Biochemist: Which surface does this 91-residue minibinder cover? Its target is a DUF4440 domain-containing protein from Actinomycetota.

Target sequence: MNDTKQSAEDLAILAQLNNDYVHSDQFNDVQRFSEFLAEDFIVQTPGVTRNREEFLEYIAKPRPFKDLAVHDVNIRILSDVALIHARATYTMLDDGVHQEALYTDTYQKREGTWVCVAACAIAPGA

Starting binder: MLDFDDDFRERLLSALFAAIDAFRRGDGDPSNEDLDAYVRAYVGNPEYRSIFQTLLILARYGASEEDIRKAFDESWDRLERWARRRERRRR

Co-folded model of the target and the binder:
């Protein structure tokens, strides 16, 4: 087994998935989300929990922010499960206030493919 | 207000493992929605709920107790640093 090669490939895939998550969130890319969100996906933000269908409906709506970016990305692989920790920054469209959120996304490798099974965020607007 | 002393950390960690044990004793294989409902019922502070939910999902997908403990420590430290930085800015 070539664990070093496999780990490097998984990290690259997970880093790309994090980029795709961020891009899709900013630009309403419902189709990209539908490709990597698990059927049992759940997301928690302050005061709101959404399943996959509810989240995709939410993402289809105009984003209330711009300039979504991520920082301090840390990816931890635990066999066939992975955590992506990061800090997001963005600007609210209604008042121009710069904000930040701390998030953790959970991925699982299912039949050789990484899918997002959960996301949790703590946002300052709470 | 968030509490970051060692006594509270230990109580929170104990509550996490009690939740994992209770989930494993329950009927069937709970969904991620079932885990979220459990966390909302038993963890009052929303910031700590995100830690619990993340780690219960890891346990559902087979993470070892050692890996769950390490993930808890990491999540606790991240939350503490973030909360203290925000508190300083609000003064």
């Amino acid at each position: 087994m070539n664990d070093t090669k496999q780990s490097a490939e998984d990290l690259a895939i997970l880093a790309q998935l994090n980029n795709d998550y961020v891009h899709s969130d900013q630009f309403n890319d419902v189709q990209r989300f539908s490709e990597f969100l698990a059927e049992d996906f759940i997301v928690q933000t302050p005061g709101v929990t959404r399943n996959r269908e509810e989240f995709l409906e939410y993402i289809a709506k105009p984003r209330p922010f711009k300039d979504l970016a991520v920082h301090d990305v840390n990816i931890r692989i635990l066999s066939d499960v992975a955590l992506i920790h990061a800090r997001a920054t963005y600007t609210m469209l209604d008042d121009g206030v710069h904000q930040e959120a701390l998030y953790t996304d959970t991925y699982q490798k299912r039949e050789g493919t990484w899918v997002c099974v959960a996301a949790c965020a703590i946002a300052p607007g709470a | 207000m968030l509490d970051f002393d060692d006594d509270f950390r230990e109580r929170l960690l104990s509550a996490l493992f009690a939740a994992i044990d209770a989930f494993r004793r329950g009927d069937g294989d709970p969904s991620n929605e079932d885990l979220d409902a459990y966390v909302r019922a038993y963890v009052g502070n929303p910031e700590y709920r995100s830690i619990f939910q993340t780690l219960l999902i890891l346990a559902r997908y087979g993470a070892s107790e050692e890996d769950i403990r390490k993930a808890f420590d990491e999540s606790w430290d991240r939350l503490e640093r973030w909360a203290r930085r925000r508190e300083r800015r609000r003064r």

Structural biologist: Mostly β-strands and their adjoining loops. Binder helix 2 lies by the target's D40, I42 and T49, helix 3 crosses nonpolar residues including L78, V81 and L83, and helix 4 runs past H85 and L102 toward E100. All structures here are computed, and each change in binding reflects how a prediction model scores that variant's interface, with nothing measured. We compare each candidate with the parent, the best design so far.

Biochemist: What does D67N do in helix 4?

Structural biologist: D67 rests against the target's L78. The candidate is expected to be a much weaker binder, and the model cannot place it reliably. Losing a charge beside a leucine does not obviously explain that, so we keep aspartate without knowing why it matters.

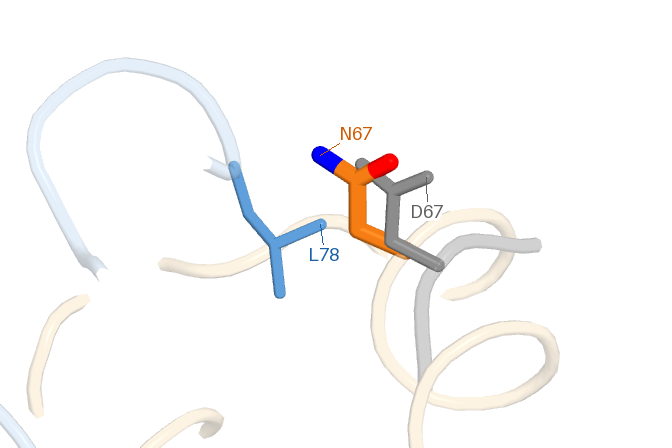
D67N beside the target's L78, with the old side chain gray, the new one orange and target residues blue. Here and below, any dashes link polar atoms that lie close in one sampled model; the discussion ignores those that don't recur across predictions.

Biochemist: And A19L, in helix 1?

Structural biologist: A19 has no consistent contact with the target. The candidate is level with the parent by the score. Leucine makes no contact either, so its bulk probably adds little, and binder I57 slips off the target's A118. Alanine stays.

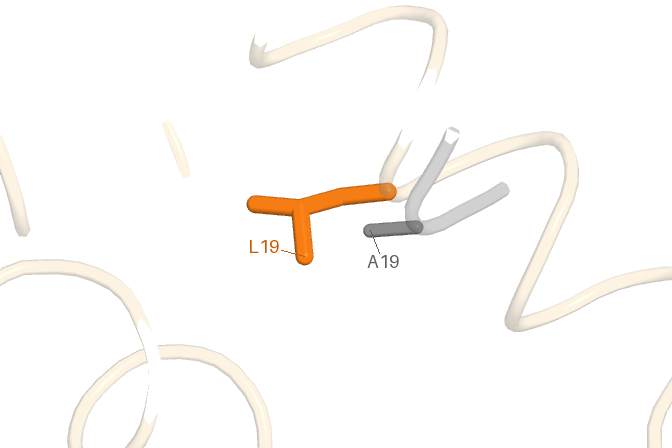
A19L, with no target residue close enough to draw.

Biochemist: What about R49Q, in helix 3?

Structural biologist: R49 only grazes the target's Q44. This substitution is expected to help greatly, and the candidate becomes the parent. Glutamine is just as marginal a contact, but binder R40 gains a hydrogen bond to the target's T49, while binder N32 loses one to the target's V117 backbone. Removing the charge may let neighboring side chains settle differently, though these small shifts hardly explain so large a gain.

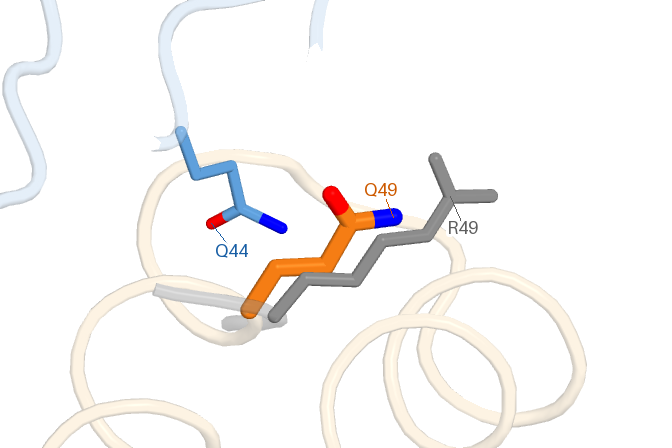
R49Q near the target's Q44.

Biochemist: How does E47A fare in the same helix?

Structural biologist: E47 leans on the target's I122. The candidate is inferior by the score, so glutamate remains. Alanine still reaches I122, and binder Q53 even gains a hydrogen bond to the target's Q44 and contact with C120. The contacts offer no clear cause for the decline.

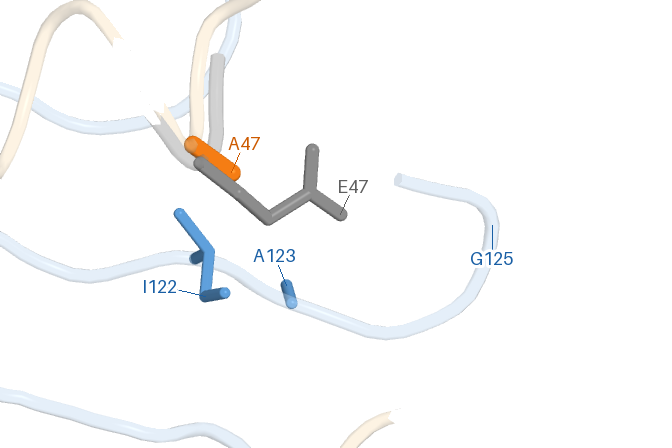
E47A with the target's I122, A123 and G125.

Biochemist: What happens with S14E, in helix 1?

Structural biologist: S14 has no lasting partner on the target. The substitution is expected to hurt badly and is dropped. Glutamate finds no partner either, although binder N32 regains its bond to the target's V117 and binder Q53 touches C120. The charge might disturb the binder's own helices, but the interface does not show why.

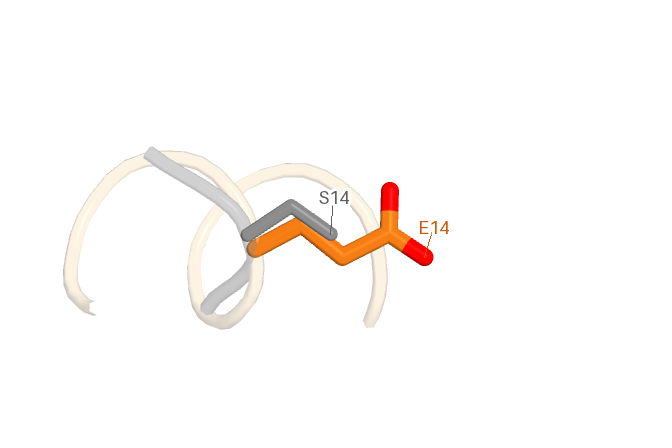
S14E, with no target residue near enough to show.

Biochemist: And A63V, in the loop between helices 3 and 4?

Structural biologist: A63 makes no regular target contact. With valine, the candidate is expected to be a stronger binder, and it takes over as parent. The branched side chain reaches the target's L78 and V81. Covering that hydrophobic patch probably outweighs the losses: binder L58 leaves V81, binder E74 stops nestling against the target's R76, and binder R89 loses its salt bridge to the target's E100.

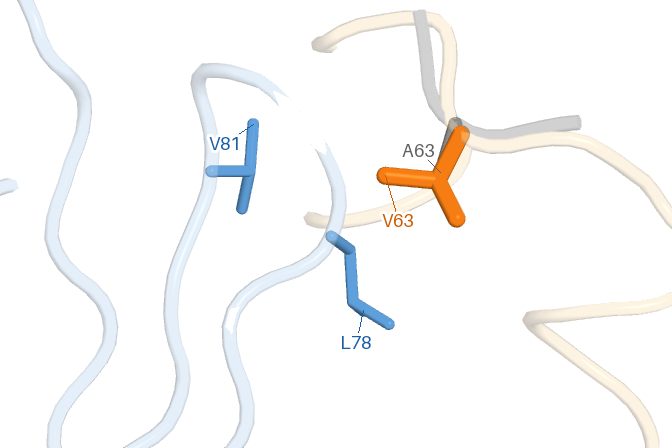
A63V with the target's L78 and V81.

Biochemist: What does N32F do in helix 2?

Structural biologist: N32 hydrogen-bonds to the backbone of the target's D40 and V117 and touches I42. The candidate is far inferior by the score, so the parent stands. The ring lies against the target's I42 and T49 but cannot make those bonds, and binder E33 and D36 both lose I42. In these surroundings, phenylalanine seems to unseat helix 2.

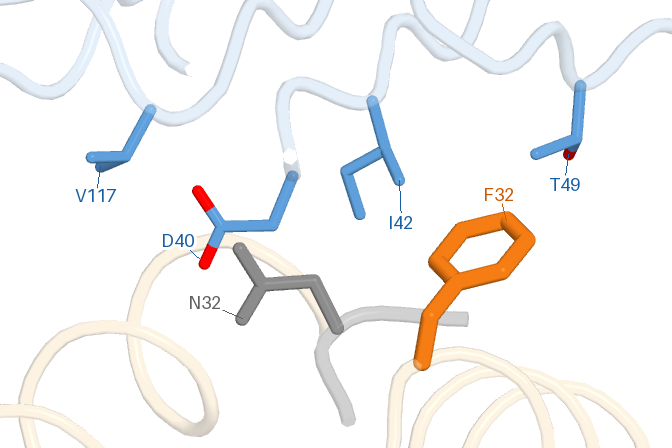
N32F among the target's D40, I42, T49 and V117.

Biochemist: What about R86Q, in helix 4?

Structural biologist: R86 forms a salt bridge with the target's E100 and touches P124. The substitution is expected to help, and we carry it forward. Glutamine keeps the P124 contact, while the salt bridge goes, as does binder W82's hydrogen bond to E100. With binder R85 and R89 nearby, plus the target's R87, shedding a positive charge may ease repulsion.

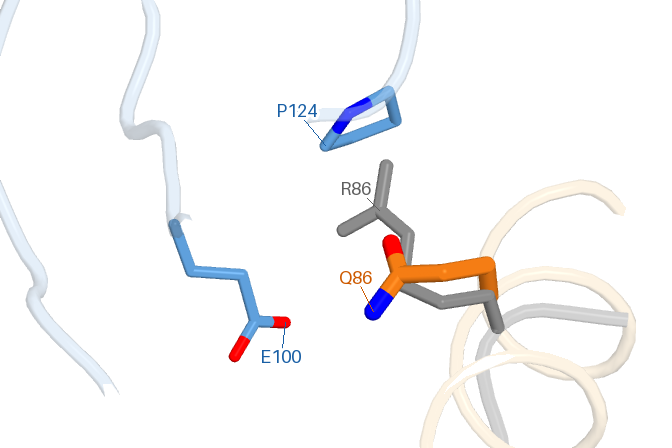
R86Q with the target's E100 and P124.

Biochemist: How does N32F behave in this new parent?

Structural biologist: N32 has the same backbone bonds to the target's D40 and V117, and the same I42 contact. A much weaker binder is expected, so asparagine stays. Phenylalanine touches only I42, binder E33 and D36 lose that residue again, and E33 also loses a hydrogen bond to the target's N51. The distant change at binder position 86 apparently does nothing to accommodate the ring.

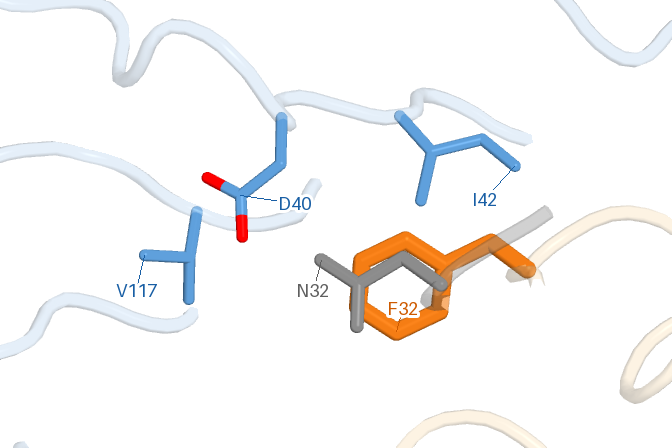
N32F with the target's D40, I42 and V117.

Biochemist: And N32F/E33R/W82F together?

Structural biologist: N32 holds the target's backbone as before, and E33 touches its I42 and bonds to N51. In helix 4, W82 spreads over the target's E100 to L102 and I122 to P124. The combination is expected to hurt severely and is discarded. F32 keeps only I42, R33 has no stable contact, and F82 gives up I122 and A123. N32F alone is already very costly in this parent, so we cannot tell what the others contribute.

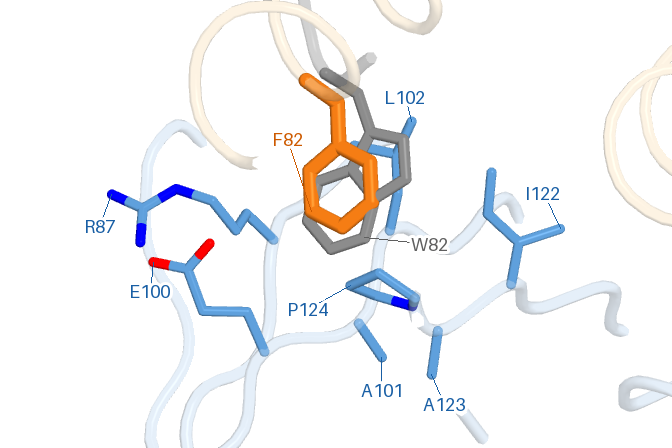
W82F, one of this candidate's substitutions, with the target's R87, E100 to L102 and I122 to P124.

Biochemist: What does E33L do by itself?

Structural biologist: It replaces the glutamate that touches the target's I42 and bonds to N51. By the score this candidate is far inferior, and we keep the parent. Leucine engages nothing consistently, binder N32 loses its bond to the target's D40, and both N32 and binder D36 leave I42. In this parent, E33 seems to help hold helix 2 in position.

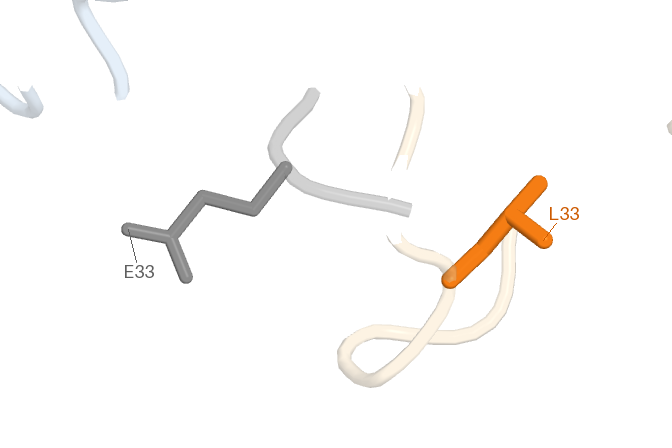
E33L, with the old binder laid onto the new pose and no target residue close enough to draw.

Biochemist: How about N32F/Q53L/Y61L?

Structural biologist: N32 has its backbone bonds and I42 contact. In helix 3, Q53 touches the target's Q44, while Y61 hydrogen-bonds to the target's D40 and R110 and lies against Q108 and V117. The candidate is superior by the score and becomes the parent. F32 now covers the target's D40, I42 and V117, L53 adds C120 to Q44, and L61 sits against V81 and Q108. Binder E33 loses its bond to N51.

Biochemist: Why would phenylalanine be acceptable here?

Structural biologist: Tyrosine 61 and residue 32 both contact the target's D40 and V117 in the previous parent. A smaller leucine may free that space for the ring, exchanging a polar network for nonpolar packing. That is an inference, and neither leucine is tested alone, so the credit belongs to the set.

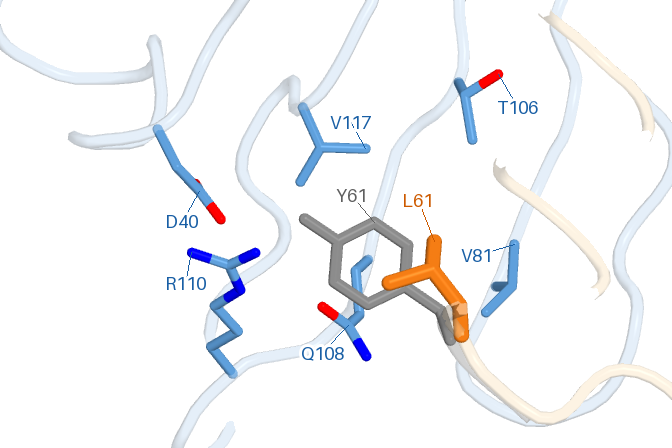
Y61L, one of this candidate's substitutions, with the target's D40, V81, T106, Q108, R110 and V117.

Biochemist: What follows from E33R/V43A/W82F?

Structural biologist: E33 now only brushes the target's I42 and N51, and V43, in a binder loop, has no settled target contact. W82 covers the target's R87, E100 to L102 and I122 to P124. This candidate is expected to be a far weaker binder and is set aside. R33 skims the target's E54, A43 finds no partner, and F82 retains just E100 to L102. Binder L58 also loses the target's L78. The smaller footprint may matter, but this candidate cannot single out a cause.

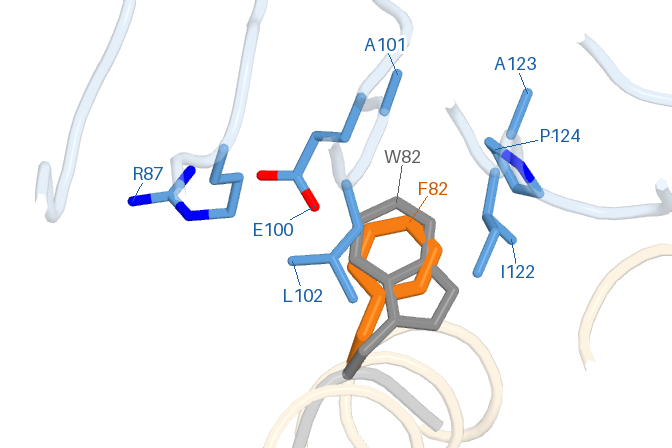
W82F, made alongside E33R and V43A, with the target's R87, E100 to L102 and I122 to P124.

Biochemist: And E47A in the current parent?

Structural biologist: E47 still rests on the target's I122. This time the substitution is expected to make little difference, and it is not adopted. Alanine keeps I122, and binder S50 gains a backbone hydrogen bond with the target's Q44, while binder W82 and Q86 lose some packing. The earlier penalty appears to depend on the rest of the binder.

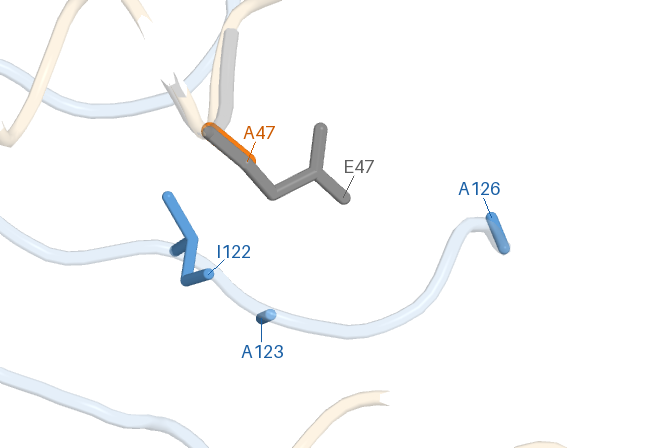
E47A with the target's I122, A123 and A126.

Biochemist: What does W82F do alone?

Structural biologist: W82 spans that broad patch from the target's R87 and L102 to P124. The candidate roughly ties with the parent by the score, so tryptophan stays. Phenylalanine keeps every partner except A123, though binder R89 loses its salt bridge with the target's E100. A smaller aromatic ring seems sufficient here.

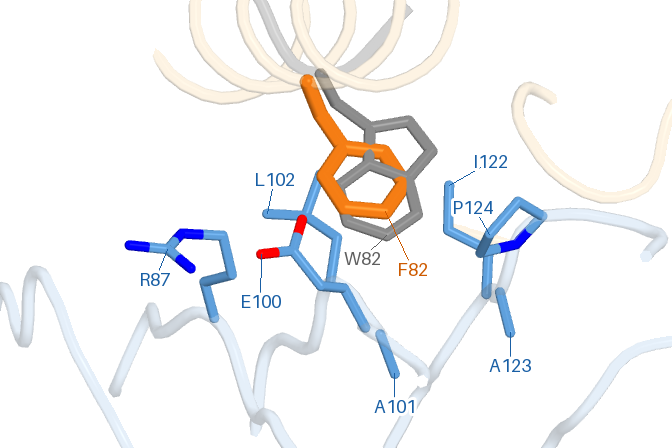
W82F alone, with the target's R87, E100 to L102 and I122 to P124.

Biochemist: What about N45E, in the loop before helix 3?

Structural biologist: N45 has no persistent target contact. Binding is expected to stay about the same, and the parent is retained. Glutamate also remains unengaged, which probably explains why its charge matters little.

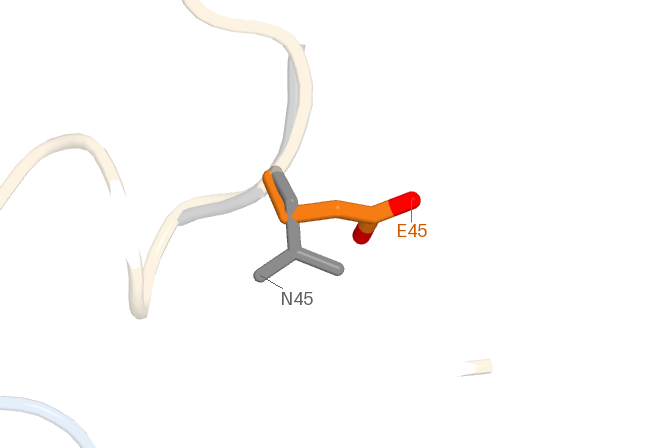
N45E, with no target residue within drawing distance.

Biochemist: And E33R alone?

Structural biologist: E33 has only its faint contacts with the target's I42 and N51. The substitution is expected neither to help nor to hurt appreciably, so glutamate remains. Arginine forms a salt bridge with the target's E54, perhaps too exposed to add much. Since E33R and W82F are each tolerated in this parent, the large loss with E33R/V43A/W82F points to V43A or to the substitutions acting together.

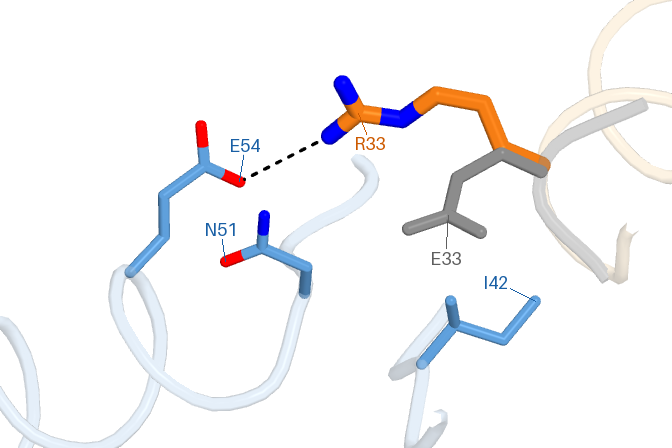
E33R with the target's I42, N51 and E54.

Biochemist: Which design comes out best overall?

Structural biologist: The one carrying N32F/R49Q/Q53L/Y61L/A63V/R86Q. It is expected to be a much stronger binder than the starting design, and its interface is predicted with confidence.

Final binder: MLDFDDDFRERLLSALFAAIDAFRRGDGDPSFEDLDAYVRAYVGNPEYQSIFLTLLILARLGVSEEDIRKAFDESWDRLERWARRQERRRR

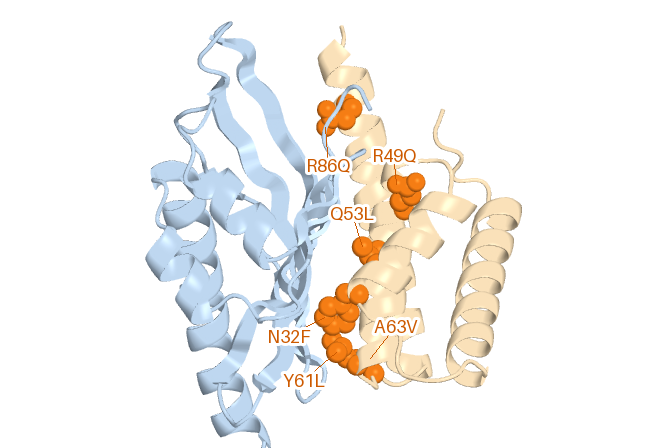
The final complex, with the target pale blue, the binder pale orange and the side chains that differ from the start as orange spheres.

Biochemist: So what does this target want from a binder?

Structural biologist: The predictions favor nonpolar coverage of the strands. Binder L58, L61 and V63 cover the target's L78, V81 and L83, and binder L53 reaches C120. Phenylalanine at binder position 32 fits against the target's D40, I42 and V117, but is favored only alongside leucines at 53 and 61. An aromatic ring at 82, tryptophan or phenylalanine, covers the target's L102, I122 and P124.

Polar contacts complete the modelled interface, though these are not tested by substitution. Binder D36 and R40 hydrogen-bond to the target's T49, binder R78 bonds to H85 and T104, binder E74 pairs with R76, and binder R85 and R89 pair with E100. Neutral glutamine is favored over arginine at binder positions 49 and 86.

In the binder, the predictions argue against D67N and S14E, against N32F alone, and against E33L while N32 is present. V43A deserves caution, and alanine at 47 offers no advantage.